# Mutating an antibody Fv against an ArnR1-like protein

The target was the ArnR1-like winged helix-turn-helix domain-containing protein from Archaeoglobus sp.

Target sequence: MKAGSLASNPNKSRLMEVLLKGDMKEEELLRKIRLPQKTVESLLGELLSEGFVTLSGNVYRITEDGKKALKSLKEDAGGKRR

Starting Fv, numbered sequentially along each chain: VH: QVQLQESGPGLVKPSETLSLTCTVSGGSINLDDYSWGWIRQPPGKGLEWIGSIFDSGSTYYNPSLKSRVTISVDTSKNQFSLKMNSMTAADTAVYYCARGSGFLKLSSGGRNYLKFEYWGQGTLVTVSS VL: QSALTQPPSVSGAPGQRVAISCTGSSANIGKDNLVHWYQQLPRTAPKLLIYGNKVRPSGVPDRFSGSQSGTSASLVITGLQPEDEADYFCQSVDSNLKAAVFGTGTKVTVL

The predicted pose of the binder on its target:
């Protein structure tokens, strides 16, 4: 059901897809995602609050909950199958 | 792995300046990745953040203490320090150094995420004549 | 004082559930101001127990859980063990003070 939050904001799932490919600091994330810095910072705050992403050593990492939410979103994108 | 150890005097006279040093081992002080801070705890009481030093050397302090606190880093000795002026009996506490991760957000949303991952063992500082 | 408010003490028998509240304001608890929890065993330094409202660091048992709603946060201990007897502190950042702020602390007693 957390995947519903991702479905309503494609930029959140896009940011998480980037982090799925590798843990990274904000500056590298900004280079890869091509969104305004304030938008990325706001999305990261939401993802941290939802437990989809963590931060340590200034490195952002997707959590297991985040991975599950992305997987659920992809399965729902193929219709109402499950 | 990373360990922090406070050192300095256990006794300070009223009106004098406290100087404490935190020695970091098992890793380097890296302001690009981490912040380095001081927290204190009066005996039998709660925790109070004193301040932290962040990347680029920016420091942030508890507003109630800001006028008399300085935090600095000596990377060549792998140490960071606390200097607190005008000590009083109310400043008697166990003083901890800590490695922090995250930020104190100053503008847009989503980044008030400062946590203290590793702590020193603490050193009791008593302010007495 | 800018402390987050916690009950002074909670108690439970071994195996029971206890909950510790952490109450703040819109300036220090919410979607932009995440809550971390520290366990302080007697005569030791605090140890990070939960961060980012609900994330457990490696080595923290899953009987510890955290949550946040509105301007409050909660730490729950299920299956209470004697070694859980400690002081627990919540902590966040206050956006107005631009400062880290700790909760008043809760002593957990195992009966």
């Amino acid at each position: 059901m957390k995947a519903g939050s991702l479905a309503s904001n494609p930029n959140k799932s896009r940011l998480m897809e980037v982090l799925l490919k590798g843990d990274m600091k904000e500056e590298e994330l900004l280079r890869k995602i091509r969104l305004p810095q304030k938008t990325v910072e706001s999305l990261l705050g939401e993802l941290l609050s939802e437990g989809f992403v963590t931060l340590s050593g200034n490195v952002y990492r997707i959590t297991e909950d985040g991975k599950k939410a992305l997987k659920s979103l992809k399965e729902d994108a193929g219709g109402k199958r499950r | 792995q990373v360990q922090l150890q406070e050192s300095g005097p256990g006794l300070v006279k009223p009106s004098e300046t406290l100087s404490l040093t935190c020695t970091v081992s098992g890793g380097s002080i890296n302001l690009d990745d981490y912040s380095w801070g001081w927290i204190r705890q009066p005996p039998g009481k709660g925790l109070e953040w004193i301040g932290s030093i962040f990347d680029s050397g920016s420091t942030y302090y508890n507003p109630s203490l800001k006028s008399r606190v300085t935090i600095s880093v000596d990377t060549s000795k792998n140490q960071f320090s606390l200097k607190m002026n005008s000590m009083t009996a109310a400043d008697t506490a166990v003083y901890y150094c800590a490695r922090g991760s995250g930020f104190l957000k100053l503008s847009s949303g989503g980044r008030n995420y400062l946590k203290f991952e590793y702590w020193g063992q603490g050193t009791l500082v008593t302010v007495s004549s | 004082q800018s402390a987050l408010t916690q009950p002074p003490s909670v108690s439970g028998a071994p195996g029971q559930r206890v909950a510790i509240s952490c109450t703040g304001s819109s300036a220090n608890i919410g979607k932009d101001n995440l809550v971390h929890w520290y366990q302080q065993l007697p005569r030791t330094a605090p140890k990070l127990l939960i961060y980012g409202n609900k994330v457990r660091p490696s080595g923290v048992p899953d009987r510890f859980s955290g949550s946040q709603s509105g301007t409050s946060a909660s730490l729950v201990i299920t299956g209470l063990q004697p070694e859980d007897e400690a002081d627990y502190f919540c902590q966040s950042v206050d956006s107005n003070l631009k400062a880290a702020v700790f909760g008043t602390g809760t002593k957990v007693t195992v009966l």

All structures and binding changes here were computed, not measured.

## Round 1: VL Val55Leu

The outcome of VL Val55Leu was a predicted gain in binding. In CDR-L2, valine had rested against target Thr54, whereas leucine reached target Gly51, suggesting that the longer side chain fitted better. Although VH Ser108 lost its hydrogen bond to target Glu41, this variant became the baseline, the design to build on.

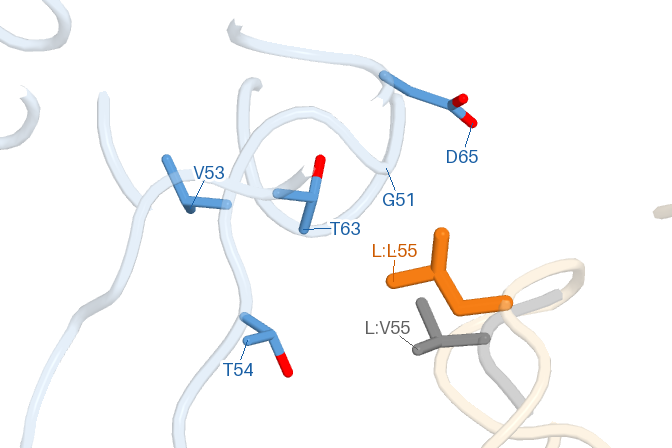
VL Val55Leu near target Gly51 and Thr54, with the old side chain gray, the new one orange and target residues blue. Here and below, any dashes link polar atoms that lie close in one sampled model; the text counts only contacts that most of the models share.

## Round 2: VH Ser108Tyr and Gly110Ile

The affinity of the VH Ser108Tyr and Gly110Ile variant was predicted to sink far below the baseline. In CDR-H3, Ser108 had only grazed target Lys38, and Gly110 had no stable contact. The bulkier variant could not be placed reliably on the target and was dropped.

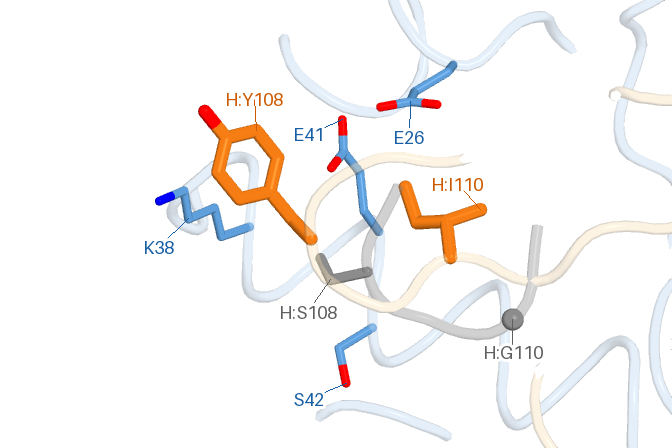
VH Ser108Tyr and Gly110Ile overlaid on the baseline pose, near target Lys38 and Glu41.

## Round 3: VH Ser101Arg and Tyr113Thr, VL Tyr51Ala and Gly52Leu

With VH Ser101Arg and Tyr113Thr and VL Tyr51Ala and Gly52Leu introduced, modelled affinity fell sharply. VH Ser101 had hydrogen-bonded to the target's Gly57 backbone, and VH Tyr113 had covered target Leu48 and Leu55; both VL residues made only slight contact. Losing that aromatic cover may have hurt, but no credible pose emerged and no mutation could be singled out.

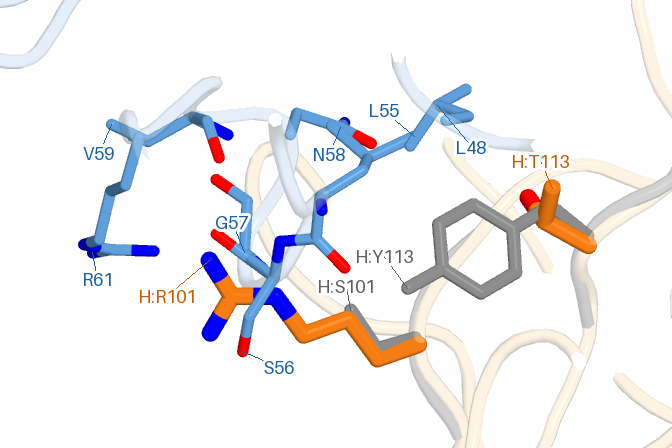
VH Ser101Arg and Tyr113Thr overlaid on the baseline pose, near target Leu48, Leu55 and Gly57.

## Round 4: VH Asp33Ile

Benchmarked against the baseline, VH Asp33Ile ranked far lower for predicted binding. This CDR-H1 aspartate had formed a salt bridge with target Lys25 and a backbone hydrogen bond with target Asn58. The new pose was uncertain, perhaps because nothing in this background compensated for the lost charge.

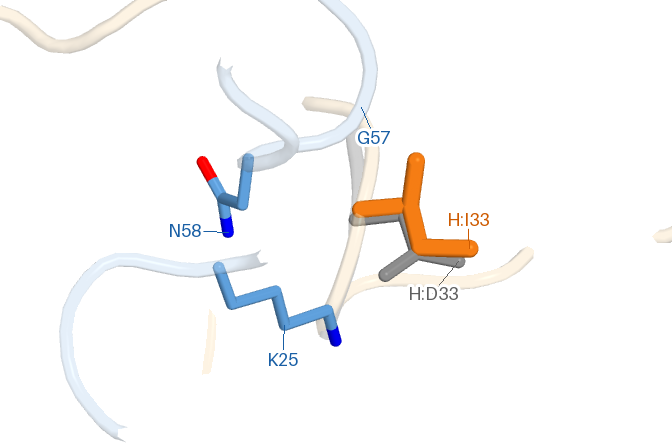
VH Asp33Ile overlaid on the baseline pose, near target Lys25 and Asn58.

## Round 5: VH Arg111Lys

The model's output for VH Arg111Lys was severely impaired binding. The CDR-H3 arginine had paired with target Glu26 and hydrogen-bonded to target Tyr60. Lysine kept the charge but gave no dependable pose, so this version of the loop may have needed arginine's reach and branched hydrogen-bonding tip.

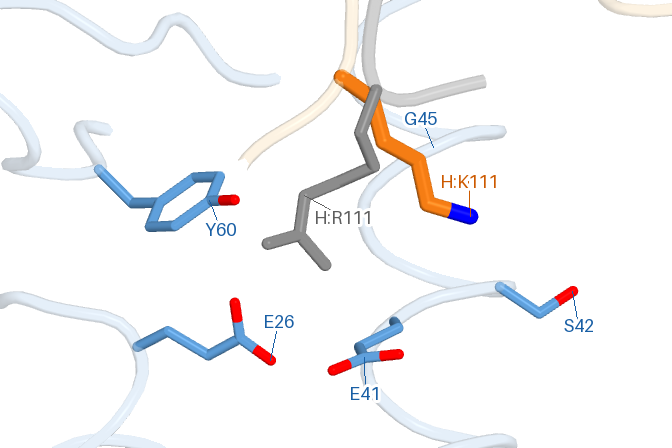
VH Arg111Lys near target Glu26, Glu41 and Tyr60.

## Round 6: VH Asp33Thr and Gly102Tyr, VL Leu55Tyr

Applied to the baseline, VH Asp33Thr and Gly102Tyr with VL Leu55Tyr strongly disfavored predicted binding. They removed the charge facing target Lys25 and put large rings at positions beside target Leu55 and Gly51. Without a trustworthy pose, the cause stayed unresolved.

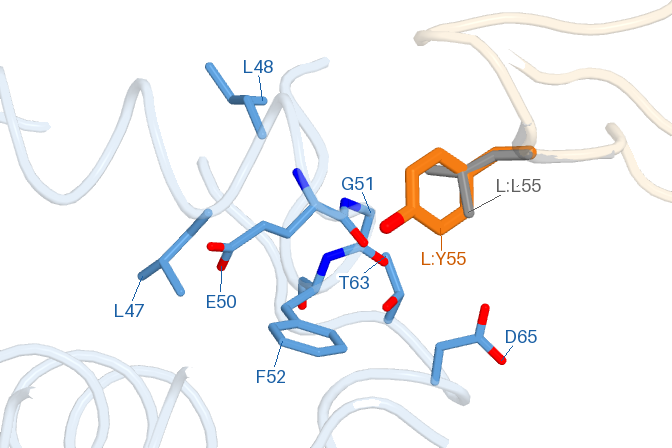
VL Leu55Tyr overlaid on the baseline pose, near target Leu48 and Gly51.

## Round 7: VH Gly110Ile

The outcome of VH Gly110Ile alone was a large predicted loss of binding. Contacts did not explain it, since glycine had no stable partner and the variant had no reliable placement. A branched side chain may have restricted the loop in this background.

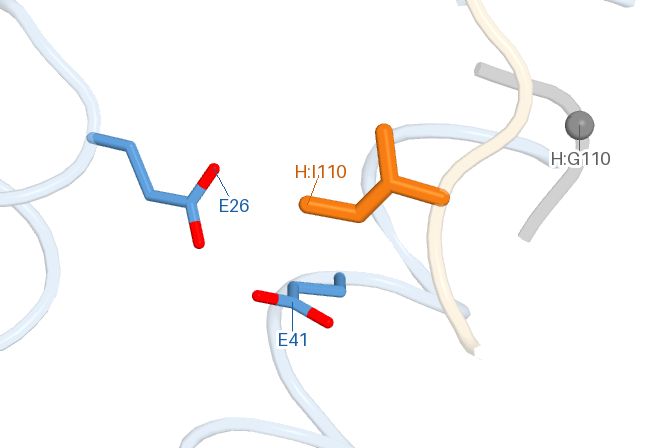
VH Gly110Ile overlaid on the baseline pose, near target Glu26 and Glu41.

## Round 8: VH Ser108Tyr and Arg111Lys

The computed affinity of the VH Ser108Tyr and Arg111Lys variant sank far below the baseline. No convincing complex emerged. A tyrosine at the position near target Lys38 evidently did not make up for replacing the arginine that had held target Glu26 and Tyr60.

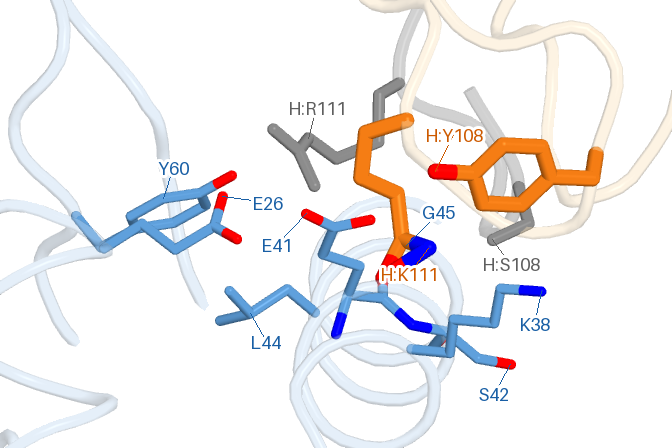
VH Ser108Tyr and Arg111Lys near target Glu26, Lys38 and Tyr60.

## Round 9: VH Asp33Ile and Ser108Tyr

With VH Asp33Ile and Ser108Tyr introduced, predicted affinity fell steeply. The aspartate that paired with target Lys25 was again missing, and tyrosine did not restore a credible pose. The baseline still carried only VL Val55Leu.

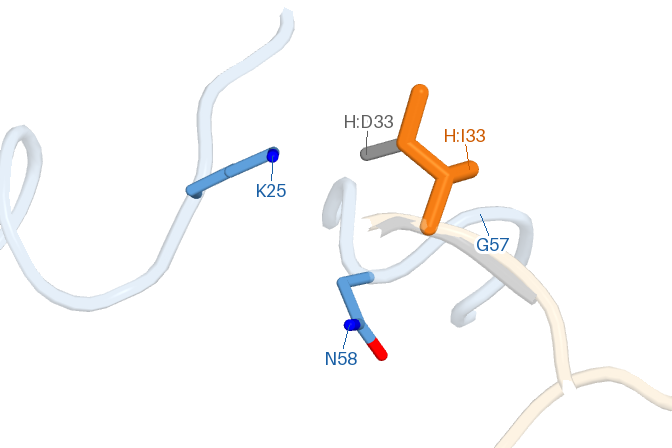
VH Asp33Ile overlaid on the baseline pose, near target Lys25, Gly57 and Asn58.

## Round 10: VH Asp33Ile, Ser108Tyr and Lys115Trp

Against the baseline, VH Asp33Ile, Ser108Tyr and Lys115Trp together ranked higher for predicted binding. Trp115 in CDR-H3 packed against target Leu55, whose backbone lysine had hydrogen-bonded. Ile33 kept the backbone bond to target Asn58 and met target Val59, while VH Asp32 took over the Lys25 salt bridge. Tyr108 made only light contacts. VH Glu117 lost its bond to target Ser56, and VL Leu55 left target Gly51.

Only Lys115Trp distinguished this variant from round 9, so it made the difference here, plausibly by burying hydrophobic surface. All three mutations were kept.

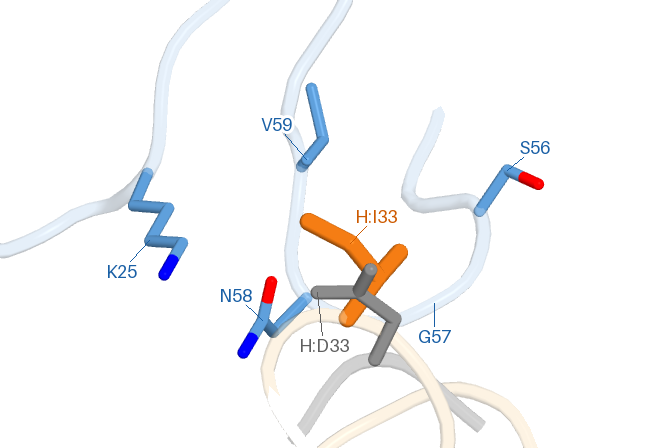
VH Asp33Ile near target Lys25, Asn58 and Val59.

## Round 11: VH Gly110Ile and Asn112Leu, VL Tyr51Arg and Leu55Pro

For VH Gly110Ile and Asn112Leu with VL Tyr51Arg and Leu55Pro, the model returned improved binding. The VL framework tyrosine had merely brushed target Thr54; arginine hydrogen-bonded to it and to the target backbone at Leu48 and Val53. VL Pro55 lay against target Ser49 and Gly51, where leucine had most recently touched Leu48.

VH Ile110, unfavorable alone earlier, now packed against target Glu41, while VH Leu112 had no stable contact. VH Tyr34 gained target Ser56, and VH Lys105 lost salt bridges to target Glu26 and Glu41. All four mutations entered the baseline.

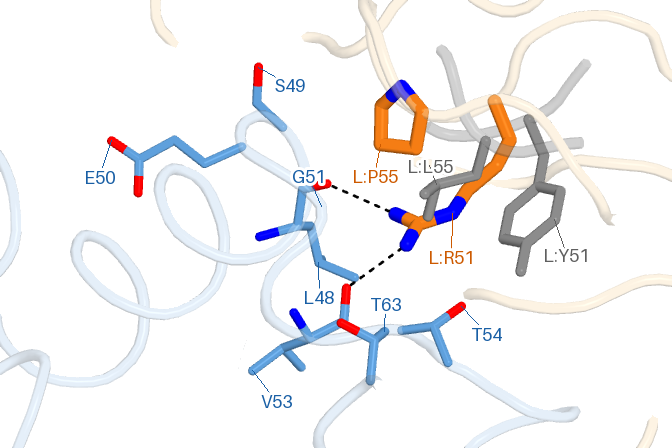
VL Tyr51Arg and Leu55Pro near target Leu48, Ser49, Gly51, Val53 and Thr54.

## Round 12: VH Tyr108Ser

Applied to the new baseline, the reversion VH Tyr108Ser strongly disfavored modelled binding and left the pose uncertain. Tyrosine had only skimmed target Lys38, too little to explain the loss. It may have supported the altered CDR-H3, and it was retained.

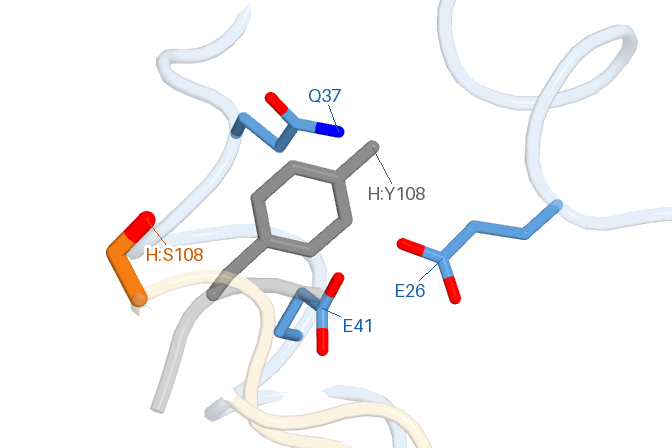
VH Tyr108Ser overlaid on the baseline pose, near target Gln37 and Glu41.

## Round 13: VL Arg51Tyr

The outcome of VL Arg51Tyr was a predicted loss of binding. Arginine's hydrogen bonds gave way to glancing contacts, VH Tyr34 lost target Ser56, and VH Tyr113 lost target Leu48. This reversion isolated arginine's value, probably its ability to donate hydrogen bonds to several oxygens at once. Arginine stayed.

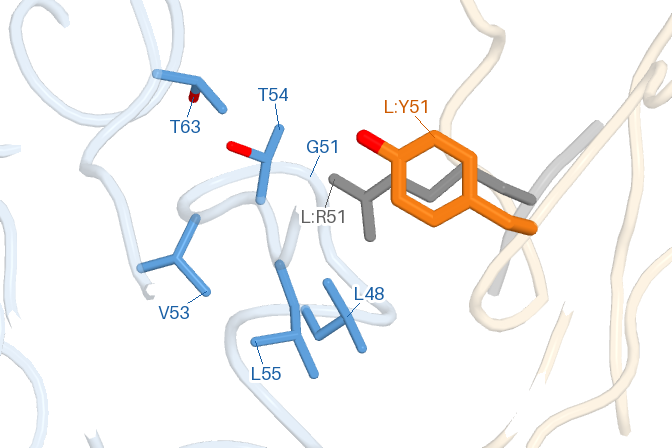
VL Arg51Tyr near target Leu48, Val53 and Thr54.

## Round 14: VH Arg111Lys, VL Asp32Ser

The predicted affinity of the VH Arg111Lys and VL Asp32Ser variant rose above the baseline. By now, arginine lay against target Glu41, Leu44 and Gly45, bonding to the Glu41 backbone without a salt bridge. Lysine paired with both target Glu26 and Glu41. New hydrogen bonds also joined VH Ser107 to Glu41 and VL Gly52 to target Ser49.

The changed surroundings may explain the contrast with round 5. VL position 32, in CDR-L1, had no stable contact either way, though an indirect contribution remained possible. Both mutations were carried forward.

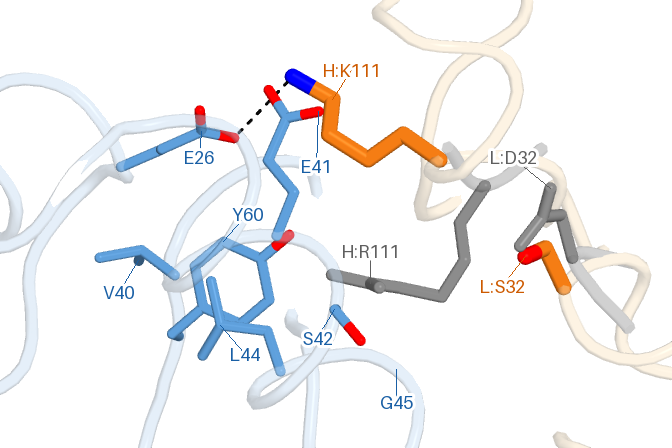
VH Arg111Lys and VL Asp32Ser, shown with target Glu26, Glu41 and Tyr60.

## Round 15: VH Ile33Asp and Ser101Asp, VL Arg51Tyr and Pro55Ala

With VH Ile33Asp and Ser101Asp and VL Arg51Tyr and Pro55Ala introduced, computed affinity fell. VH Asp33 regained target Lys25, but VH Asp32 lost it, so the salt bridge merely moved. VH Asp101 preserved the bond to target Gly57. VL Tyr51 exchanged arginine's network for a bond to the target's Leu55 backbone, and VL Ala55 gave up proline's packing. The loss agreed with round 13, although the other mutations may have contributed.

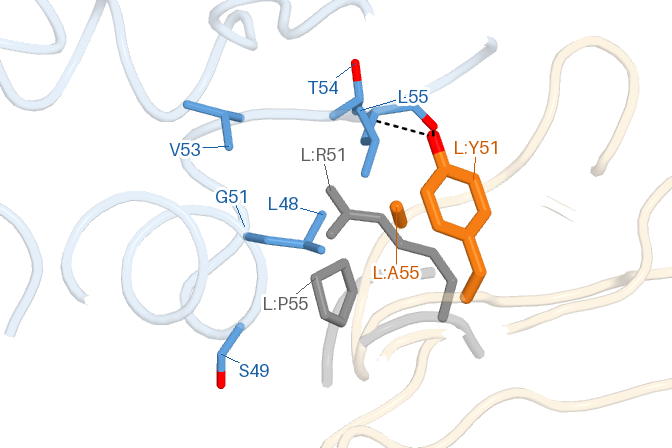
VL Arg51Tyr and Pro55Ala near target Ser49, Gly51, Thr54 and Leu55.

## Round 16: VH Tyr34Gln and Tyr108Val, VL Leu34Ala and Arg51Lys

Benchmarked against the baseline, VH Tyr34Gln and Tyr108Val with VL Leu34Ala and Arg51Lys ranked far lower for predicted binding. VH Tyr34 had engaged target Ser56 and Gly57, VH Tyr108 target Gln37 and Lys38, and both VL residues target Leu48. Shrinking them all probably removed too much contact, though no reliable pose was available to check.

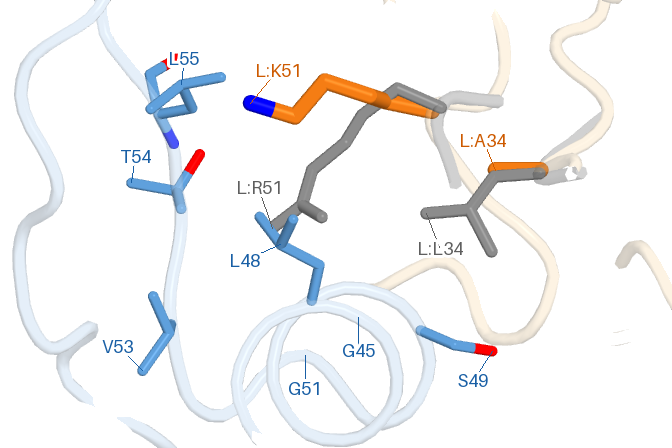
VL Leu34Ala and Arg51Lys overlaid on the baseline pose, near target Leu48, Val53 and Thr54.

## Round 17: VH Gly102Ala, VL Gly52Ala

The model's output for VH Gly102Ala with VL Gly52Ala was greatly impaired binding. VH Ala102 kept the backbone bond to target Gly57 and touched Asn58, while VL Ala52 traded a bond to target Ser49 for packing against Leu48. Despite some new contacts elsewhere, VH Asp32 lost target Lys25 and VH Ile33 lost target Val59. Either added methyl group may have shifted the loops, and neither was kept.

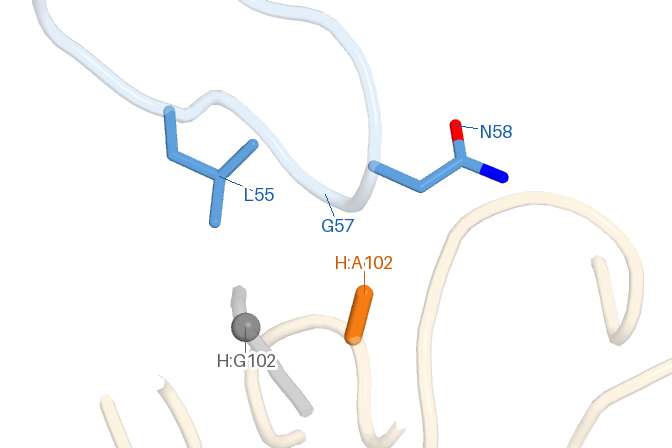
VH Gly102Ala near target Leu55, Gly57 and Asn58.

## The final design

The round 14 design was the best, with predicted binding far better than the start. It carried VH Asp33Ile, Ser108Tyr, Gly110Ile, Arg111Lys, Asn112Leu and Lys115Trp, and VL Asp32Ser, Tyr51Arg and Val55Pro.

Final sequence: VH: QVQLQESGPGLVKPSETLSLTCTVSGGSINLDIYSWGWIRQPPGKGLEWIGSIFDSGSTYYNPSLKSRVTISVDTSKNQFSLKMNSMTAADTAVYYCARGSGFLKLSYGIKLYLWFEYWGQGTLVTVSS VL: QSALTQPPSVSGAPGQRVAISCTGSSANIGKSNLVHWYQQLPRTAPKLLIRGNKPRPSGVPDRFSGSQSGTSASLVITGLQPEDEADYFCQSVDSNLKAAVFGTGTKVTVL

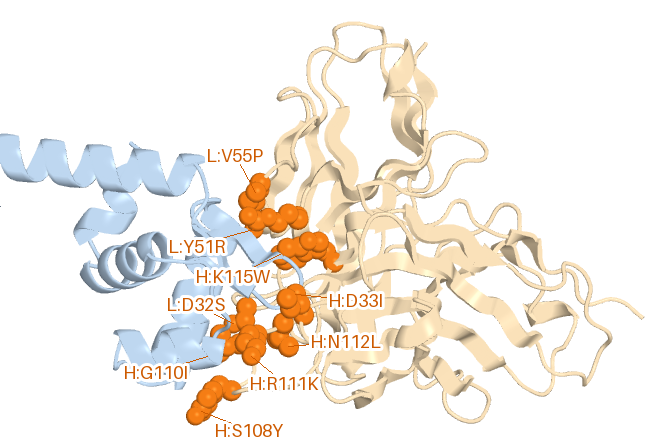
The final complex, with the target pale blue, the binder pale orange and mutated side chains as orange spheres.

## What this target wants

The predictions favored hydrophobic cover over target Leu48 and Leu55, supplied by VH Phe103, Tyr113 and Trp115 and VL Leu34. Beside that patch, they favored arginine at VL 51, bonding to target Thr54 and nearby backbone. VH Ile33, Tyr34, Ser101 and Gly102 held the target's Ser56 to Val59 stretch, and bulky VH Tyr108 and Ile110 lay on the helix around target Lys38. Complementary charges completed the interface: VH Asp32 facing target Lys25, and VH Lys111 facing target Glu26 and Glu41.

The predictions disfavored leaving target Lys25 without an acidic partner, reverting VH Tyr108 or VL Arg51, and combinations that enlarged VH Gly102 or VL Gly52. Preferences at VH 33, 110 and 111 depended on context: mutations that ranked far lower alone later belonged to favored combinations.